Researcher: The target is a possible TetR-family transcriptional regulator from Actinomycetes, perhaps just one domain of it. The binder is a nanobody, numbered sequentially along its chain.

Target sequence: MTASPDEHEEAIRDRPHSRVSPARTRRNPALVQADILEVATAEFAEKGLSGASVNEIAEKTQTTKRMIYYYFGGKEGLYTAVLERNYKLIRELEHKVDLEHAEPVDALRLIAQLTFDHHDTHRAYVRLVSGENMMKGKYIRQSDEVAGLGMPVLAVLEDVLRRGQAAGVFRQDVEAIDVHMLINSVSLFRISNQYTFDALFQRDLAADELRSHLRTVIGDVAVRYVCI

Starting nanobody: QVQLQESGGGLVQPGGSLRLSCAASGRISSSSTYSWFRQAPGKEREFVAVAGRSPSEAFYADSVQGRFTVSRDDAKNTVYLQMNSLKPEDTAVYYCAIMRFLVGEPPEEYWGQGTQVTVSA

Modelled complex:
Amino acid sequence: MTASPDEHEEAIRDRPHSRVSPARTRRNPALVQADILEVATAEFAEKGLSGASVNEIAEKTQTTKRMIYYYFGGKEGLYTAVLERNYKLIRELEHKVDLEHAEPVDALRLIAQLTFDHHDTHRAYVRLVSGENMMKGKYIRQSDEVAGLGMPVLAVLEDVLRRGQAAGVFRQDVEAIDVHMLINSVSLFRISNQYTFDALFQRDLAADELRSHLRTVIGDVAVRYVCI
Amino acid sequence: QVQLQESGGGLVQPGGSLRLSCAASGRISSSSTYSWFRQAPGKEREFVAVAGRSPSEAFYADSVQGRFTVSRDDAKNTVYLQMNSLKPEDTAVYYCAIMRFLVGEPPEEYWGQGTQVTVSA
Repeated sequence: MTASPDEHEEAIRDRPHSRVSPARTRRNPALVQADILEVATAEFAEKGLSGASVNEIAEKTQTTKRMIYYYFGGKEGLYTAVLERNYKLIRELEHKVDLEHAEPVDALRLIAQLTFDHHDTHRAYVRLVSGENMMKGKYIRQSDEVAGLGMPVLAVLEDVLRRGQAAGVFRQDVEAIDVHMLINSVSLFRISNQYTFDALFQRDLAADELRSHLRTVIGDVAVRYVCI
Repeated sequence: QVQLQESGGGLVQPGGSLRLSCAASGRISSSSTYSWFRQAPGKEREFVAVAGRSPSEAFYADSVQGRFTVSRDDAKNTVYLQMNSLKPEDTAVYYCAIMRFLVGEPPEEYWGQGTQVTVSA
């Protein structure tokens, strides 16, 4: 058993291309990658996968095409990472709500209204979902990171439905997956179809003056669908 | 933990070919990238190639473009570097690396021990 004189020193050397210009020298790799993901989220949400440019993202993040390939494996890899990040973010926001002690009708209304709030404050997520559906879920279907993220939100909704059914205030023939689809349909539409709806009806569904009204509407829709 | 083992290095004449392999042990996410770097004596380690998630998403250093091909086999957790038209300046210790990206976590780099490639008459 022999080790070369340089074997351990070579294993310690780790950054042949880690240095950037002095003007941008304090570079934590995790912060650089987070910056790339944030910029890429905006680019993909606005321009789609095909319209976004790795070169432009690199310029805006003061890095190189090589580093984006090294971290993310190219434009498709970066796009998939953006999807994964944004799905995980939305699911984490949903996880923070404690509904165990709320009355079933109040809990259901709150779920609908919080879903509205999460989509309203994360409009890039809504646009990414729309773009990915136009590609028939090509990239999200390949993601191990997204698998199973929907189960916790369904479990919360199932518990609320069960409590309301036991209390005699909810219909027995409703399913959590259908209620979830209904809530998301209303919440996503105001962002995903904002511009075509405004062009046709002269009504900007994303306008601040309509926010409180539409927030009330989504809560009412959920409650009226589920209640006896 | 990820551990990496390179193999396939050796002595070859100019114009020859070698195929390097790097097998990874441990859990490798589909979001990870596999890379090759090299370090010649007295020089800094330099980037050679990265394999993205698909064959069309490979990226190469200018010095090896057109001569080297990187590929990966996810079923075997293995990355390959096919090196053709080798030149004396390709002589180096070749390292494989994995960049593991997990959403919401700091990135993690894993490096192999290296394999020697020597190109000489």

What does the site look like?

Modeller: It is mostly helical, with an aromatic stretch at target Y69 to F72 and charged residues such as R66, E76, E84 and K88 around it. All the structures here, and every gain, loss or tie in binding, are computed rather than measured.

Researcher: What's the predicted verdict on L102R, in the binder's CDR3?

Modeller: Favorable: stronger binding is predicted, and this mutant becomes the parent sequence. Leucine and arginine both only graze target E145, so the contacts don't explain the gain. A positive charge may simply suit that acidic neighbor better.

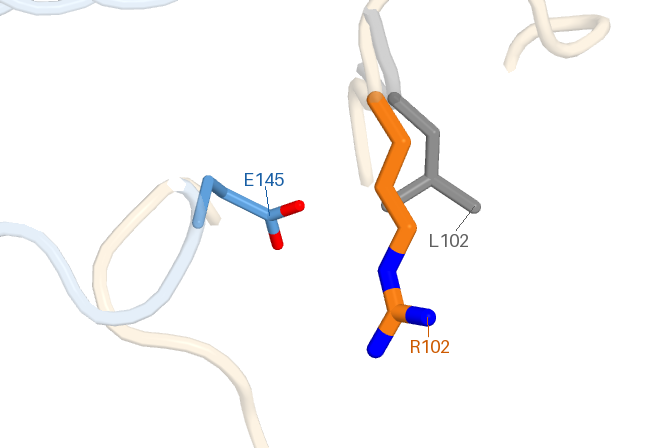
L102R beside target E145, with the old side chain in gray, the new one in orange and target residues in blue. Each close-up shows one of several predicted models, with close polar atoms joined by dashes; only those that persist from model to model count as bonds in the text.

Researcher: How does A58V, in CDR2, compare with the parent sequence?

Modeller: It matches it closely in predicted affinity, so it isn't kept. Valine, like alanine, only brushes target Y69. The binder settles a little differently, and its R53 loses contact with target T80.

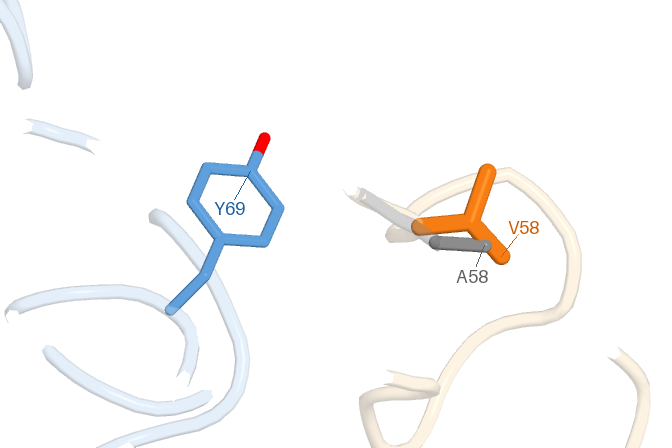
A58V beside target Y69.

Researcher: Does S30K, in CDR1, hurt or help?

Modeller: Neither, by the prediction, and the parent sequence stands. Serine lies at the fringe of target Q142, S143 and D144. The binder repositions, and lysine finds no lasting partner, even with acidic D144 in the area.

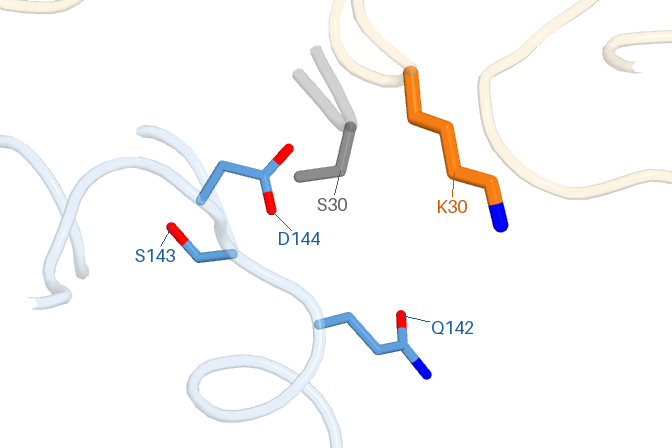
S30K with target Q142, S143 and D144.

Researcher: If the binder carried M99Y in CDR3, would binding get stronger?

Modeller: Yes, it is predicted to, and the mutation joins L102R in the parent sequence. Methionine rests against target Y70 and Y71. Tyrosine keeps those contacts and also reaches target Q33, pressing against it and forming a hydrogen bond. Elsewhere, binder R100 gains a salt bridge to target E145, while binder P107 leaves target A30 and Q33, and binder E109 loses its packing against target Y70. A ring with a polar tip seems well suited to an aromatic patch edged by an amide.

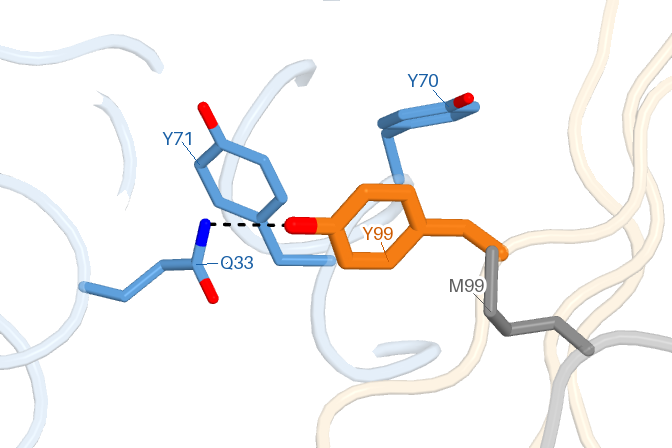
M99Y with target Q33, Y70 and Y71.

Researcher: Gain, loss or no change from S54T, in CDR2?

Modeller: No change is predicted, so serine stays. It has no stable contact, and threonine only skims target E76, probably too lightly to matter.

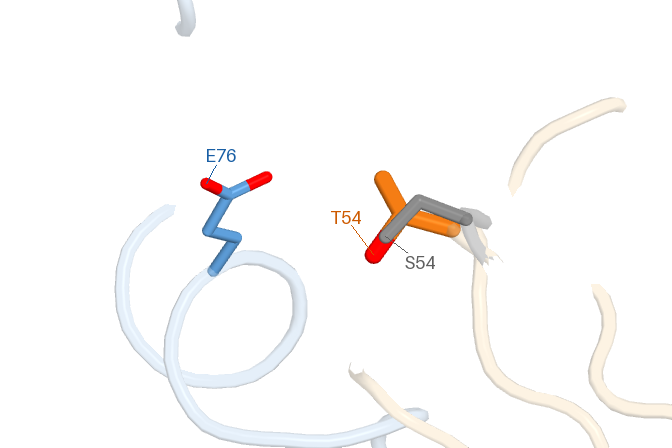
S54T beside target E76.

Researcher: Where does S31R, in CDR1, fall: stronger binder, weaker binder or no change?

Modeller: No change in computed binding, and it isn't adopted. In the parent sequence, serine has no consistent partner. Arginine lies against target T80 and E84 and forms a salt bridge with E84. The binder also moves, its R53 gaining a hydrogen bond to target Q142 and its S30 losing one to target D144. The changes may offset each other, and an exposed salt bridge often earns little because water already satisfies both charges.

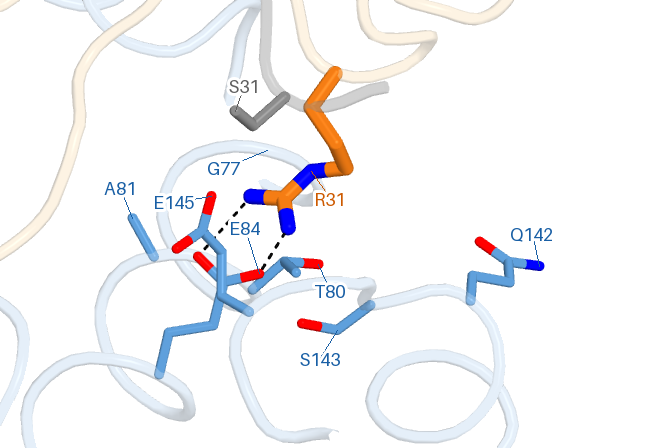
S31R with target G77, T80, A81, E84, Q142, S143 and E145.

Researcher: What's the verdict on S35D/E57Y/Y99K, with a mutation in each CDR?

Modeller: Unfavorable: much weaker predicted binding, so the mutant is dropped. In the parent sequence, binder S35 touches target Y70, E57 hydrogen-bonds to the backbone of target E76 despite their like charges, and Y99 engages target Q33, Y70 and Y71. The mutant can't be placed reliably, so there are no new contacts to read. Putting charges against the aromatic patch is a plausible cause, but no mutation is isolated.

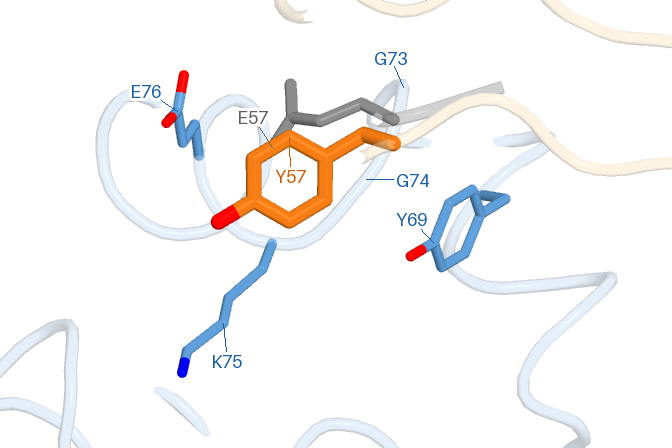
E57Y with target Y69, G73, G74, K75 and E76.

Researcher: How does F59M/Y99L/V103Q, in CDR2 and CDR3, compare with the parent sequence?

Modeller: It falls short in predicted affinity and is set aside. Methionine at 59 keeps phenylalanine's contacts with target K65, R66 and Y69. Leucine at 99 holds target Y70 and Y71 but lets go of Q33. Valine at 103 touches target E84, R85 and K88, whereas glutamine retains only R85. The binder shifts, regaining its P107 contact with Q33 but losing the salt bridge from its R100 to target E145. The CDR3 losses look the likelier cause, though the effects can't be separated.

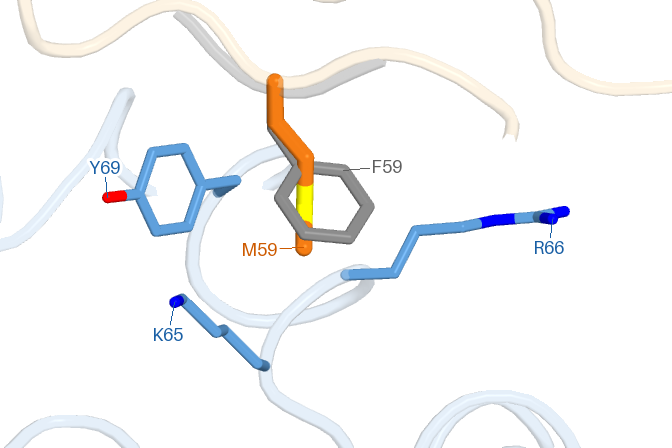
F59M with target K65, R66 and Y69, the old binder laid onto the new pose.

Researcher: Does S30K/A97R/F101G, in CDR1 and CDR3, hurt or help?

Modeller: It hurts badly in the prediction, and the parent sequence stays. Before the change, binder S30 hydrogen-bonds to target D144, A97 has no firm contact, and F101 nestles among target Q33, L37, F72 and A81. Afterwards no dependable complex emerges. S30K was neutral on an earlier parent sequence, so suspicion falls more on the others: glycine removes a ring from a largely nonpolar pocket, and arginine may crowd the base of CDR3.

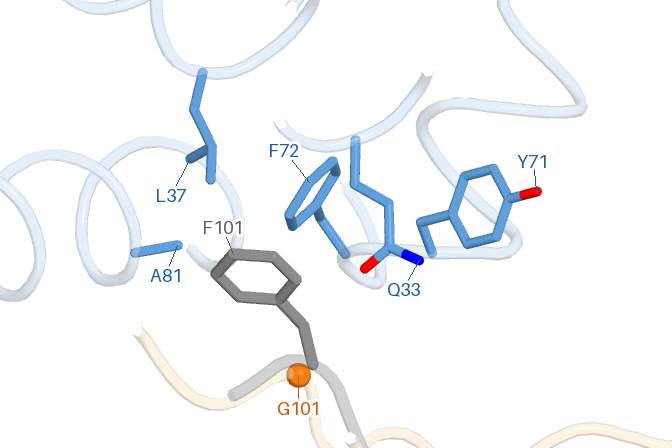
F101G with target Q33, L37, Y71, F72 and A81.

Researcher: With S54T/A58V/F101W, in CDR2 and CDR3, would binding get stronger?

Modeller: Yes, it is expected to, and all three mutations enter the parent sequence. T54 gains a faint touch on target E76, and V58 stays marginal to target Y69. Tryptophan at 101 meets target Q33, L37, F72 and A81, as phenylalanine does. The binder adjusts, bringing its framework R45 against target D14 and its V103 against target E145. Since S54T and A58V were each neutral earlier, the larger ring filling the pocket better is a reasonable inference, but F101W is never tested alone.

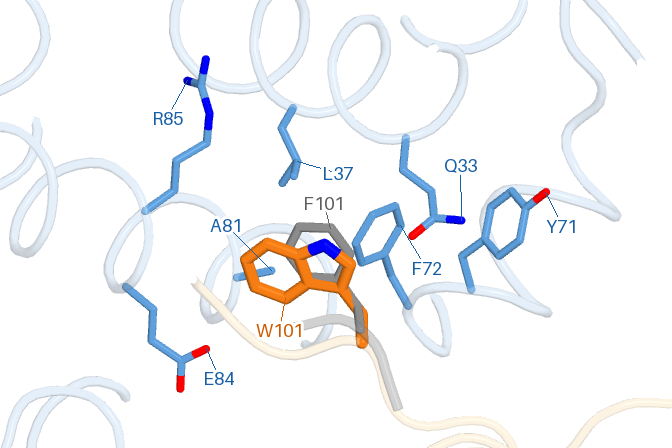
F101W with target Q33, L37, Y71, F72, A81, E84 and R85.

Researcher: Gain, loss or no change from Y99Q?

Modeller: A large predicted loss, so tyrosine stays. Glutamine still touches target Y70 and Y71, but loses both the packing and the hydrogen bond with Q33. As the binder moves, its R102 forms a salt bridge with target E145 and its P107 meets target A30 and Q33, while its R45 leaves D14 and its V103 leaves E145. Being polar is apparently not enough without tyrosine's reach and ring.

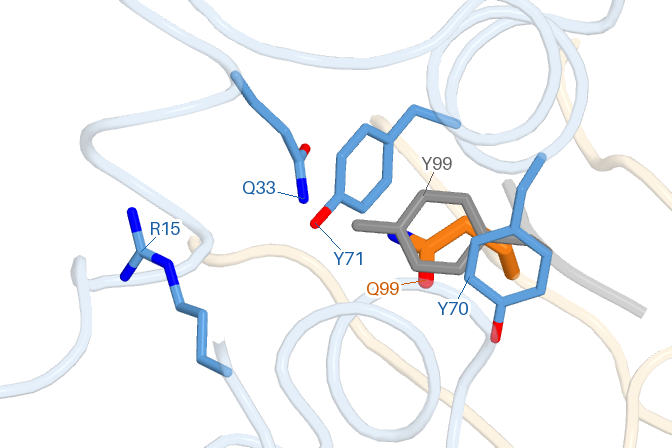
Y99Q with target R15, Q33, Y70 and Y71.

Researcher: And Y99F: stronger binder, weaker binder or no change?

Modeller: A far weaker binder by the prediction, and it isn't kept. Phenylalanine still lies against target Q33, Y70 and Y71, but without the hydroxyl it can't hydrogen-bond to Q33. The binder reorients, its R45 losing target D14 and its V103 losing target E84 and E145. That bond may therefore help set the position of the whole nanobody. Methionine, leucine and glutamine lack it too.

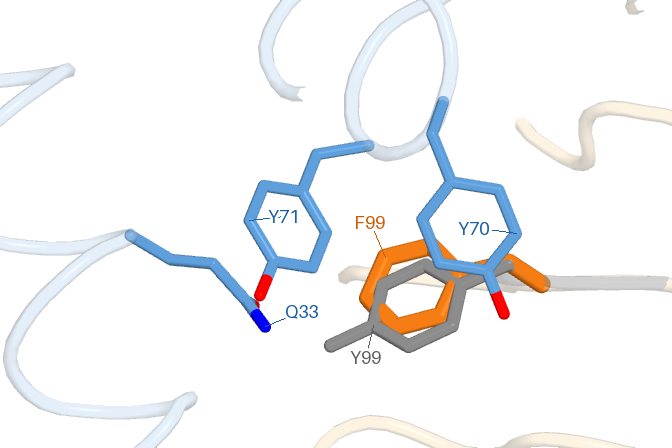
Y99F with target Q33, Y70 and Y71, the old binder laid onto the new pose.

Researcher: What's the verdict on I28V/R53W/G104F, again one in each CDR?

Modeller: Unfavorable: weaker predicted binding, leaving the parent sequence unchanged. Position 28 has no regular contact either way. Tryptophan at 53 trades arginine's hydrogen bond with target Q142 for packing against target G77 and T80. Phenylalanine at 104 leans on target K88 and L89, where glycine only grazes K88. Binder E57 swaps a backbone hydrogen bond from target G77 to K75, and the binder's R45 and V103 lose target D14 and E145 respectively. The added bulk seems not to repay those losses, though no single mutation can be blamed.

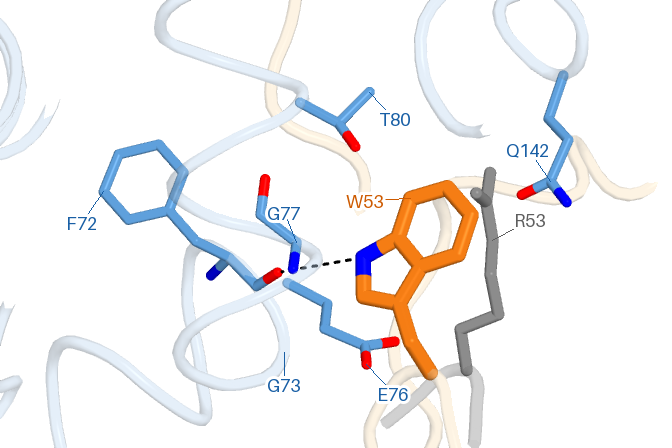
R53W with target F72, G73, E76, G77, T80 and Q142.

Researcher: How does S35K compare with the parent sequence?

Modeller: It falls far short in predicted affinity and is rejected. Serine fits against target Y70, whereas the lysine mutant yields no trustworthy arrangement. A long, charged side chain probably can't be buried there. The earlier loss with the mutant containing S35D is consistent with this position disliking charge.

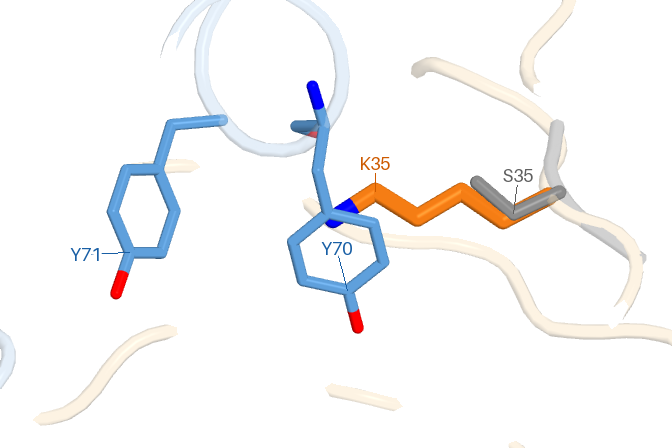
S35K with target Y70 and Y71, the mutant laid onto the earlier design's pose.

Researcher: Which design comes out best overall?

Modeller: The one carrying S54T/A58V/M99Y/F101W/L102R. It is predicted to bind far better than the starting nanobody, and its interface is modelled with confidence.

Final sequence: QVQLQESGGGLVQPGGSLRLSCAASGRISSSSTYSWFRQAPGKEREFVAVAGRTPSEVFYADSVQGRFTVSRDDAKNTVYLQMNSLKPEDTAVYYCAIYRWRVGEPPEEYWGQGTQVTVSA

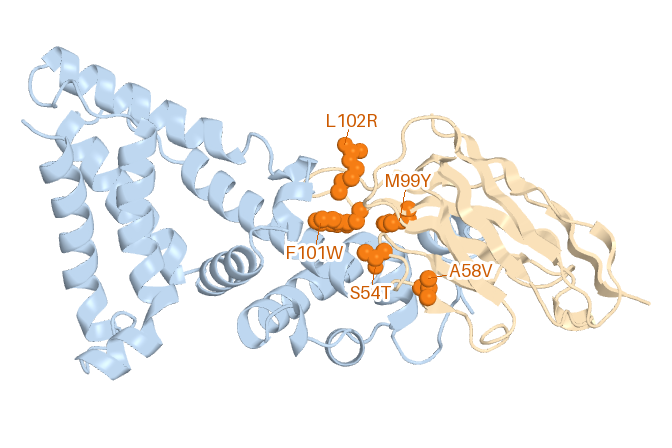
The whole final complex, with the target in pale blue, the binder in pale orange and side chains that differ from the start as orange spheres.

Researcher: So what does this target want from a binder?

Modeller: The predictions favor close coverage of target Y69 to F72. Binder 99 wants tyrosine, which lies against target Y70 and Y71 while hydrogen-bonding to Q33. Position 101 appears to want a large aromatic side chain for the pocket by target L37, F72 and A81, and 35 a small, uncharged one against Y70.

Around that core, the best design uses binder F37, F47, V50 and F59 to cover target K65, R66, Y69 and Y70, and V103 to meet E84, R85 and K88. Binder T33, R53, E57 and E109 supply hydrogen bonds, R45 and R100 pair with target D14 and E145, and arginine is favored over leucine at 102. Single mutations at 30, 31, 54 and 58 make little predicted difference.

The predictions argue against charge at 35 and against losing either the ring or the hydroxyl at 99. Less firmly, since these changes came in combinations, they discourage glycine at 101, arginine at 97, glutamine at 103 and bulky rings at 53 and 104.